The target was the acyl-CoA-binding protein from Myxococcales bacterium.

Target sequence: MSREEFDQARSRLDASKRSVDVTTQLELYGLYKQATEGDVQGSRPGALNIKARAKWDAWATRKGMSASEAQQAYVDLANQILEG

Starting minibinder sequence: DEELDEEEILEIIANDEELRRAIKDAAEFFDDLLKNGFSDEKTLNFYLNYRSDFIKELIERARKKKEELKQ

All structures and binding outcomes here were computed, not measured.

## Step 1

F29L+L33I+Y50L+D53Y underperformed the starting design in silico. The binder's Phe29 had rested against the target's Val22, Ile50, Lys51 and Ala54, whereas leucine reached only Ile50. Y50L removed the hydroxyl that hydrogen-bonded to target Asp57, and D53Y gave up a salt bridge to target Arg53. New contacts elsewhere, including a salt bridge from binder Glu28 to target Lys51, apparently did not compensate. The starting design remained the baseline.

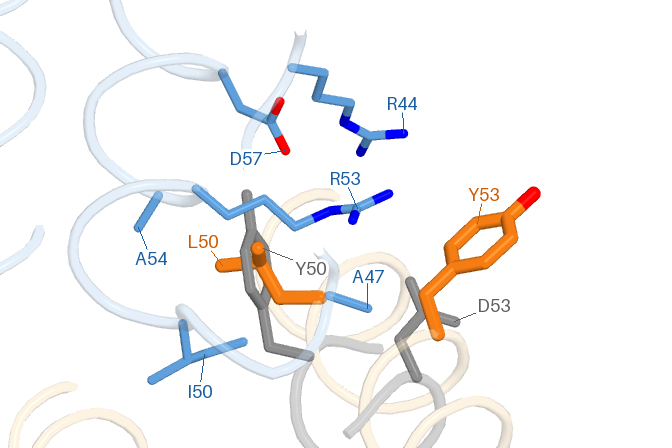
Y50L and D53Y near target Ile50, Arg53 and Asp57, with old side chains gray, new ones orange and target residues blue. Each close-up shows one of several predicted models, with close polar atoms joined by dashes; the discussion ignores those that don't recur across predictions.

## Step 2

L19R+D25E+A26I+F29Y came out far behind in the prediction, with no reliable placement on the target. The binder's Ala26 and Phe29 had both lain against target Ile50. A branched isoleucine and an added hydroxyl may have fitted poorly into that nonpolar patch.

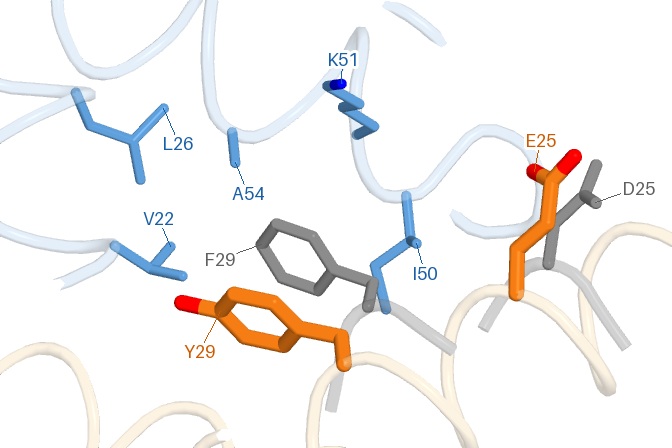
F29Y and D25E overlaid on the earlier pose, near target Val22, Ile50 and Lys51.

## Step 3

By the model, D32T+L33H+D53K+R61K was much less likely to bind, and its position was uncertain. D53K put a positive charge where the binder had paired with the target's positive Arg53, while L33H made a contact with target Val22 more polar. Either could have contributed.

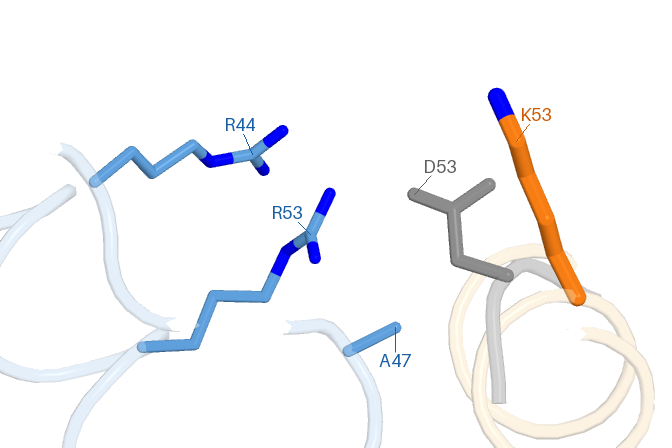
D53K overlaid on the earlier pose, near target Arg44, Ala47 and Arg53.

## Step 4

L4I+N36Q+F46M+R61A outperformed the baseline in silico and replaced it. Asn36, on the binder's second helix, had made no steady contact. Glutamine, one methylene longer, lay against the target's Asp21 and Thr23 and hydrogen-bonded to Thr23 and to the backbone of Val22 and Thr23. That reach was the likeliest source of the gain, although it was not tested alone.

In the binder, Met46 kept the contact with target Leu26, Ala61 only grazed target Leu48, and Ile4 stayed off the interface. Glu28 gained a salt bridge to target Lys51 and Asp32 settled against target Val22, while Phe29 lost touch with both.

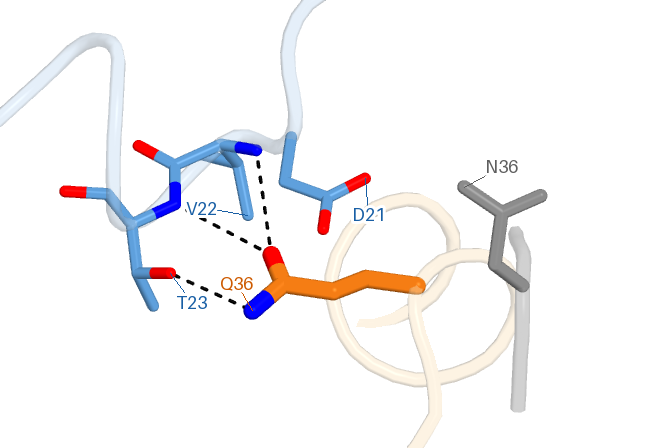
N36Q beside target Asp21, Val22 and Thr23.

## Step 5

E28D+F29L+Y50N+F54H was predicted to weaken binding greatly, and no dependable complex emerged. The binder's Phe29, Tyr50 and Phe54 had surrounded target Ile50. Smaller or more polar replacements probably left it poorly covered, and Tyr50's hydroxyl was no longer there to bond with target Asp57.

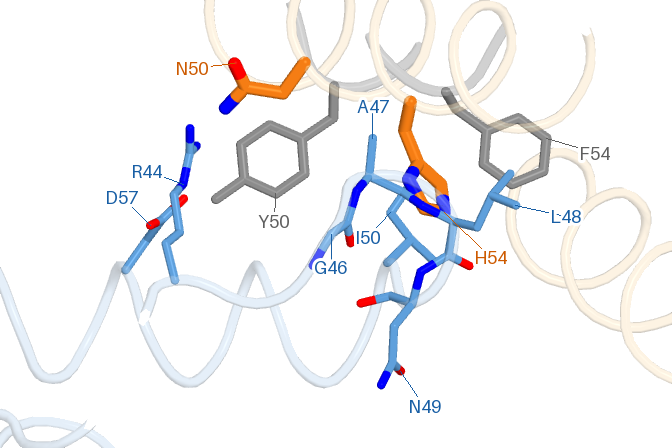
Y50N and F54H overlaid on the earlier pose, near target Leu48, Ile50 and Asp57.

## Step 6

E28D+F30W+D53R+L58W fell far behind the baseline in the prediction, without a settled binding mode. The binder's Phe30 and Leu58 had touched target Ile50 and Leu48, respectively, and tryptophans may have crowded those sites. D53R also replaced the partner of the target's Arg53 with a like charge.

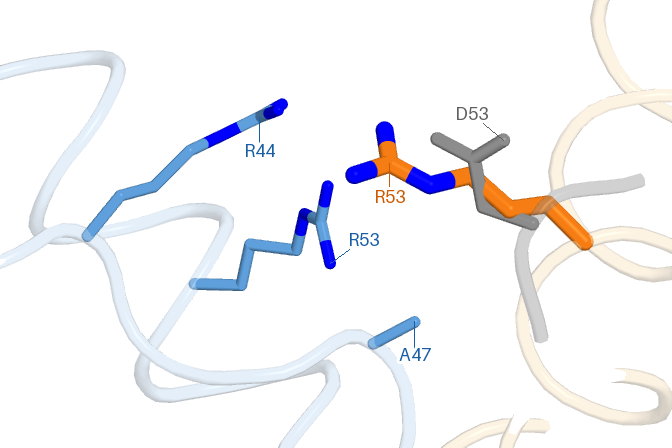
D53R overlaid on the earlier pose, near the target's Arg44, Ala47 and Arg53.

## Step 7

D32K+Q36S+E57V+A61I was less likely to bind than the baseline, by the model. The binder's Lys32 and Val57 preserved the contacts of the residues they replaced, and Ile61 sat more firmly against target Leu48. The clear loss was at binder position 36, where the short serine made none of glutamine's hydrogen bonds around target Val22 and Thr23. This supported the idea that length mattered there.

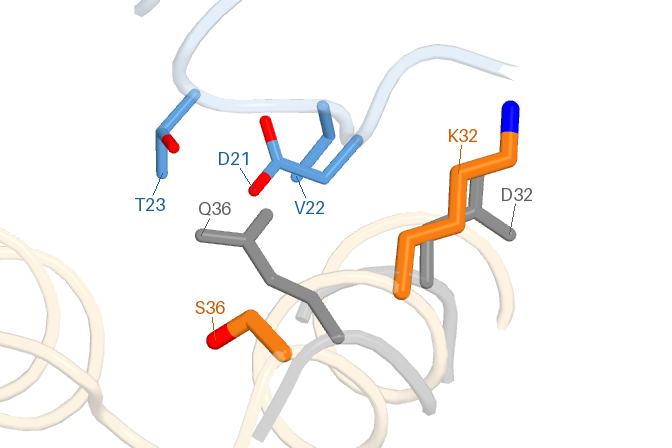
Q36S and D32K near target Asp21, Val22 and Thr23.

## Step 8

A22N+M46V+D53M+F54I underperformed by a wide margin in silico. On the binder's third helix, Val46 no longer reached target Leu26, and Ile54 kept target Leu48 but lost Ile50. Binder Met53 lay along target Arg53 but had no charge for a salt bridge. These losses seemingly outweighed a closer contact between binder Asn22 and target Leu48.

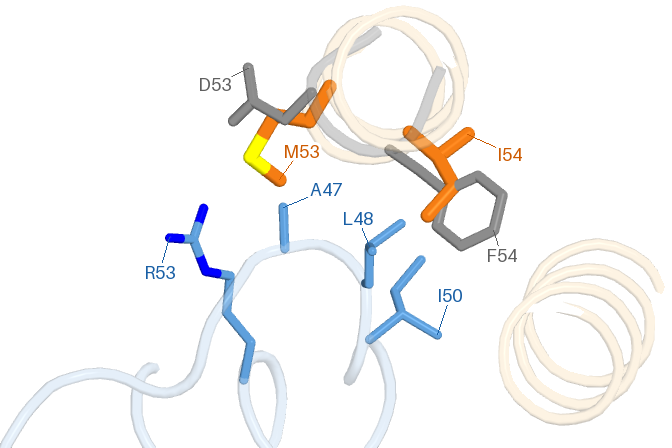
F54I and D53M near target Leu48, Ile50 and Arg53.

## Step 9

The model rated A22L+F30L+D53H+F54G far less likely to bind and could not place it with certainty. F30L and F54G each took a ring away from target Ile50, and glycine may also have loosened the binder's third helix. Histidine, usually neutral, was a poor substitute for the aspartate facing target Arg53.

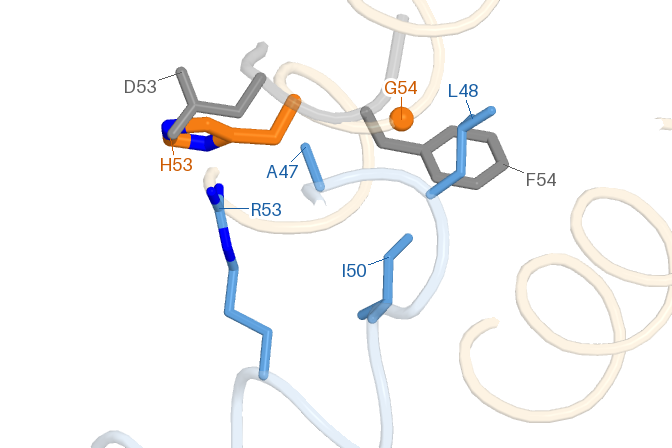
F54G and D53H near target Leu48, Ile50 and Arg53.

## Step 10

F29W+F30E+L33G+Y50P was predicted to weaken binding sharply, leaving no trustworthy arrangement of the two chains. All the replaced residues had made nonpolar contacts with the target's Val22, Ile50 or Ala54. F30E brought a charge to that surface, while glycine and proline were liable to disturb the binder's contacting helices.

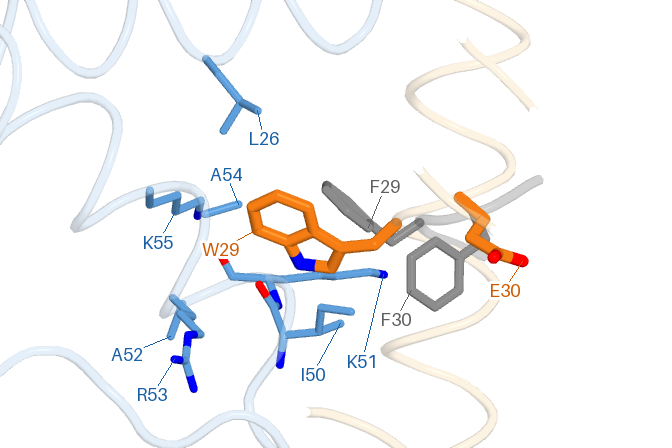
F29W and F30E overlaid on the earlier pose, near target Leu26, Ile50 and Ala54.

## Step 11

With E28D+F29Y+F54L+E57R, the design came out far behind in the prediction and its docking was unresolved. The mutations looked mostly conservative, but each altered a contact. The shorter binder Asp28 may have struggled to reach target Lys51, and both replaced phenylalanines had bordered target Ile50. E57R reversed a charge beside target Ala47 and Leu48.

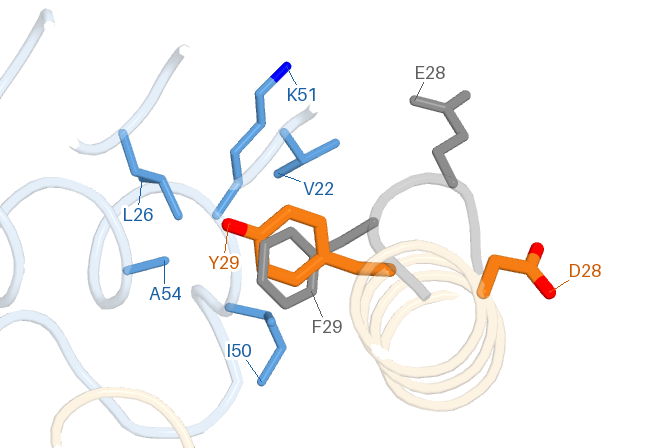
F29Y and E28D near target Val22, Ile50 and Lys51.

## Step 12

D25N+F29P+M46A+F54L heavily underperformed the baseline in silico, and the model found no convincing complex. Proline at binder position 29 removed a ring from target Ile50 and Ala54 and probably strained the second helix. Binder Ala46 was presumably too short for target Leu26, as valine had been.

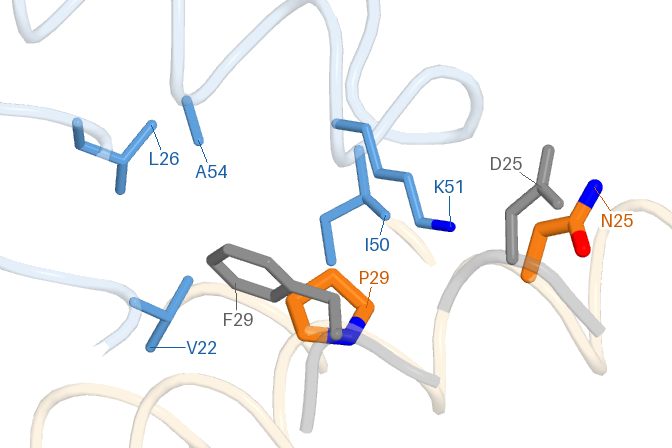
F29P and D25N overlaid on the earlier pose, near target Ile50, Lys51 and Ala54.

## Step 13

D32M+M46Y+Y50V+F54M was predicted to weaken binding. The binder's Val50 still touched target Ile50 but lost Ala54 and the hydrogen bond to Asp57, and binder Tyr46 only skimmed target Leu26. Binder Met32 kept the contact with target Val22, and Met54 kept both Leu48 and Ile50. The changes at positions 46 and 50 were therefore the more plausible causes.

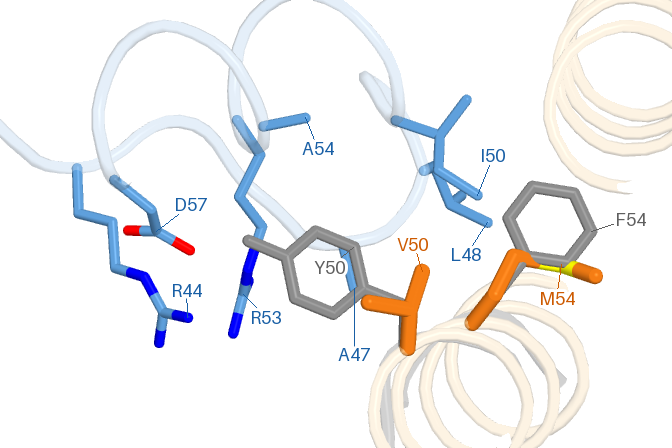
Y50V and F54M near target Leu48, Ile50, Ala54 and Asp57.

## Step 14

By the model, D25W+E28Y+F29L+F54K was far less likely to bind, with no well-defined position on the target. E28Y removed the charge that had paired with target Lys51, and F54K set a charge against the hydrophobic target residues Leu48 and Ile50. A bulky tryptophan at the edge of the interface evidently offered no rescue.

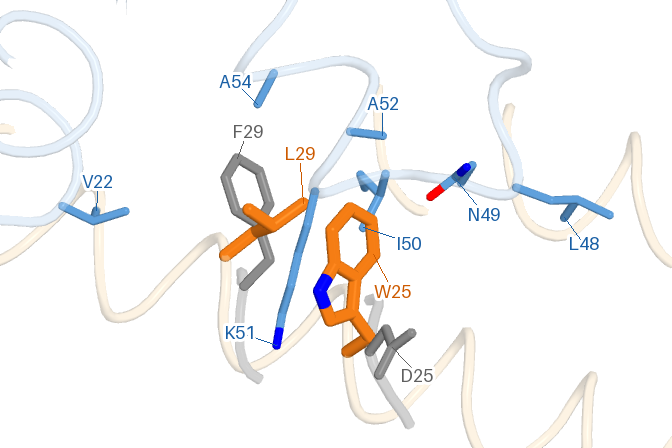
F29L and D25W overlaid on the earlier pose, near target Ile50, Lys51 and Ala54.

## Step 15

The prediction put L33V+D53S+F54Q+A61L far behind the baseline. The binder's Ser53 formed no salt bridge to target Arg53, and the polar Gln54 lost target Ile50 and only brushed Leu48. Binder Glu28 and Met46 also lost their target partners, Lys51 and Leu26. New contacts with target Leu48 and a hydrogen bond from binder Glu57 to the backbone of target Ala47 appeared insufficient to offset this.

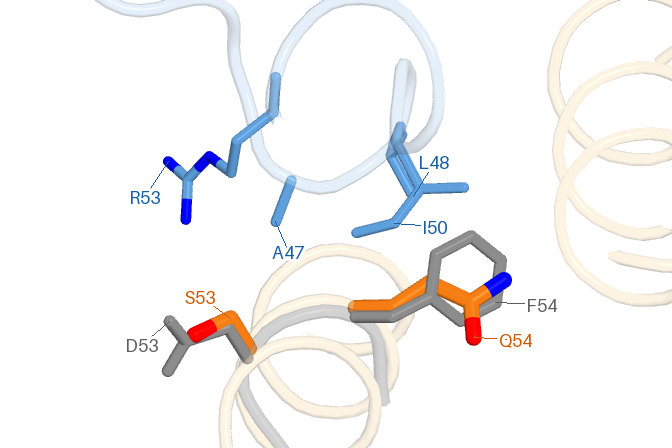
F54Q and D53S near target Leu48, Ile50 and Arg53.

## Step 16

D25F+A26V+Y50W+D53Y underperformed severely in silico and could not be docked reliably. Every new side chain was larger, which may have overfilled the space around target Ile50. The binder also gave up the hydroxyl that had bonded to target Asp57 and the carboxylate that had paired with target Arg53.

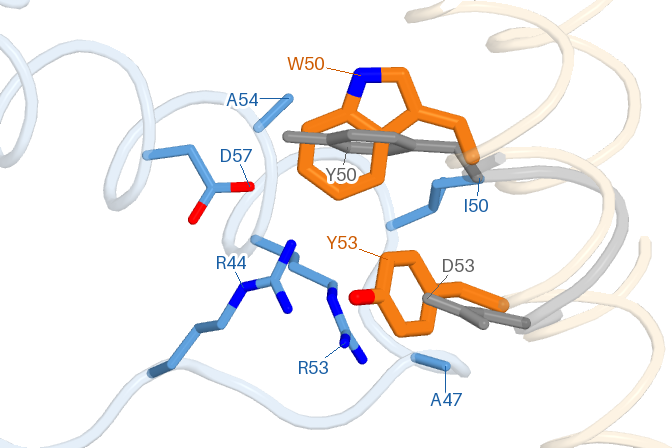
Y50W and D53Y overlaid on the earlier pose, near target Ile50, Arg53 and Asp57.

## Step 17

D1S+E18G+D32G+D40Q came out ahead in the prediction and became the baseline. Binder positions 1, 18 and 40 had no steady target contact before or after, and Gly32 only grazed target Val22, against which Asp32 had rested. The contacts did not explain the gain. Each mutation removed a negative charge from an acidic binder, which may have helped, but none could be credited individually.

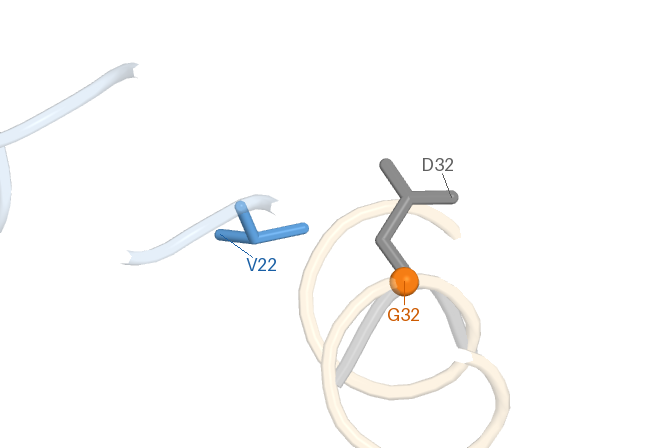
D32G beside target Val22.

## Step 18

L19A+F29K+D53S+L58Q was predicted to weaken binding drastically, and its placement was in doubt. F29K put a charge where the binder's ring had met target Val22, Ile50 and Ala54. L58Q made a contact with target Leu48 polar, and D53S again removed the charged partner of target Arg53.

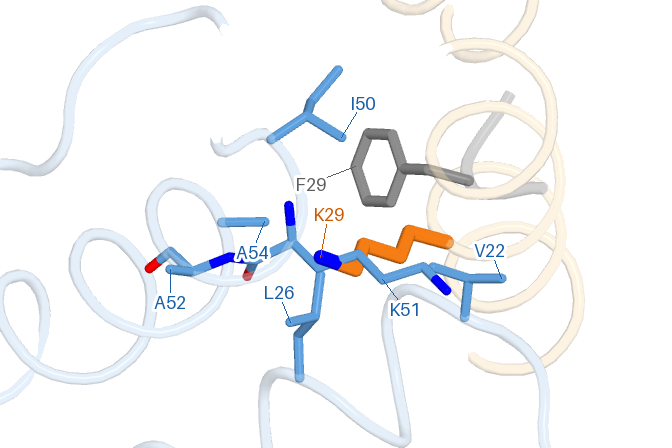
F29K overlaid on the earlier pose, near target Val22, Ile50 and Ala54.

## Step 19

I4L+S39E+E41P+K64E performed about as well as the baseline in silico and was not kept. None of these binder positions made steady target contact before or after, which was consistent with the lack of change.

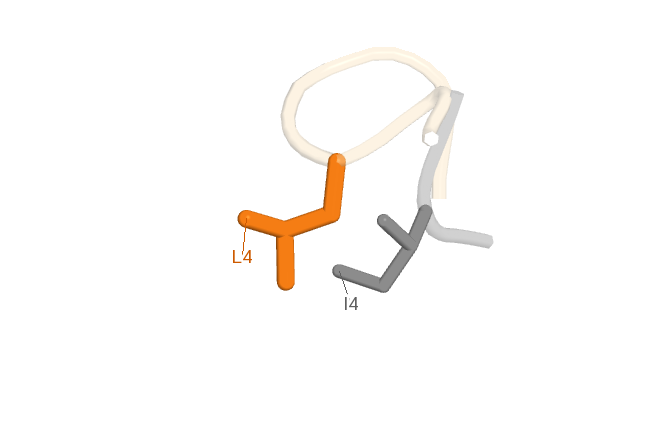
I4L, with no target residue near enough to be drawn.

## Final design

The best design combined L4I+N36Q+F46M+R61A from step 4 with D1S+E18G+D32G+D40Q from step 17. It outperformed the starting design in silico, and its interface was modelled with confidence.

Final sequence: SEEIDEEEILEIIANDEGLRRAIKDAAEFFDGLLKQGFSQEKTLNMYLNYRSDFIKELIEAARKKKEELKQ

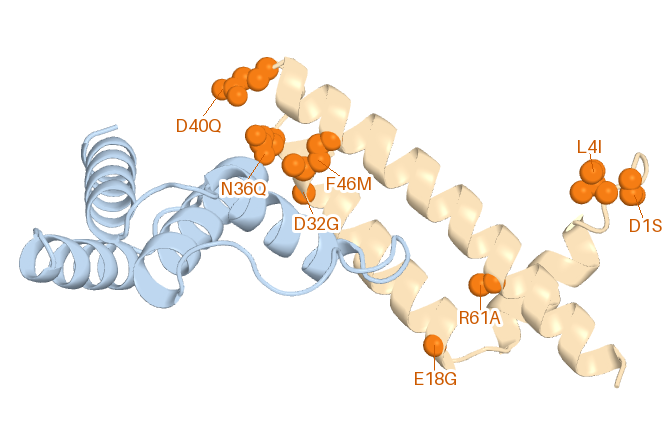
The final complex, with the target pale blue, the binder pale orange and side chains that differ from the start as orange spheres.

## What the predictions favored

The predictions favored a hydrophobic face on the binder's second and third helices. Ala26, Phe29, Phe30 and Tyr50 enclosed target Ile50, while Phe54 and Leu58, along with Glu57, covered target Leu48. Binder Leu33 met target Val22, and position 46 seemed to need a long nonpolar side chain, such as methionine or phenylalanine, to reach target Leu26.

Around that face, the favored binder residues matched polar groups on the target: Gln36 for Thr23 and the nearby backbone, Tyr50's hydroxyl for Asp57, Asp53 for Arg53, and Glu28 for Lys51. Binder positions 32 and 61 tolerated small residues.

Every variant that replaced binder Phe29, Tyr50, Asp53 or Phe54 came out behind, although mutations always came in groups, so individual effects remained inferences. The predictions argued against charged or polar side chains in the hydrophobic face, prolines or much bulkier residues within it, shorter side chains at binder positions 36 and 46, and loss of the negative charge opposite the target's Arg53.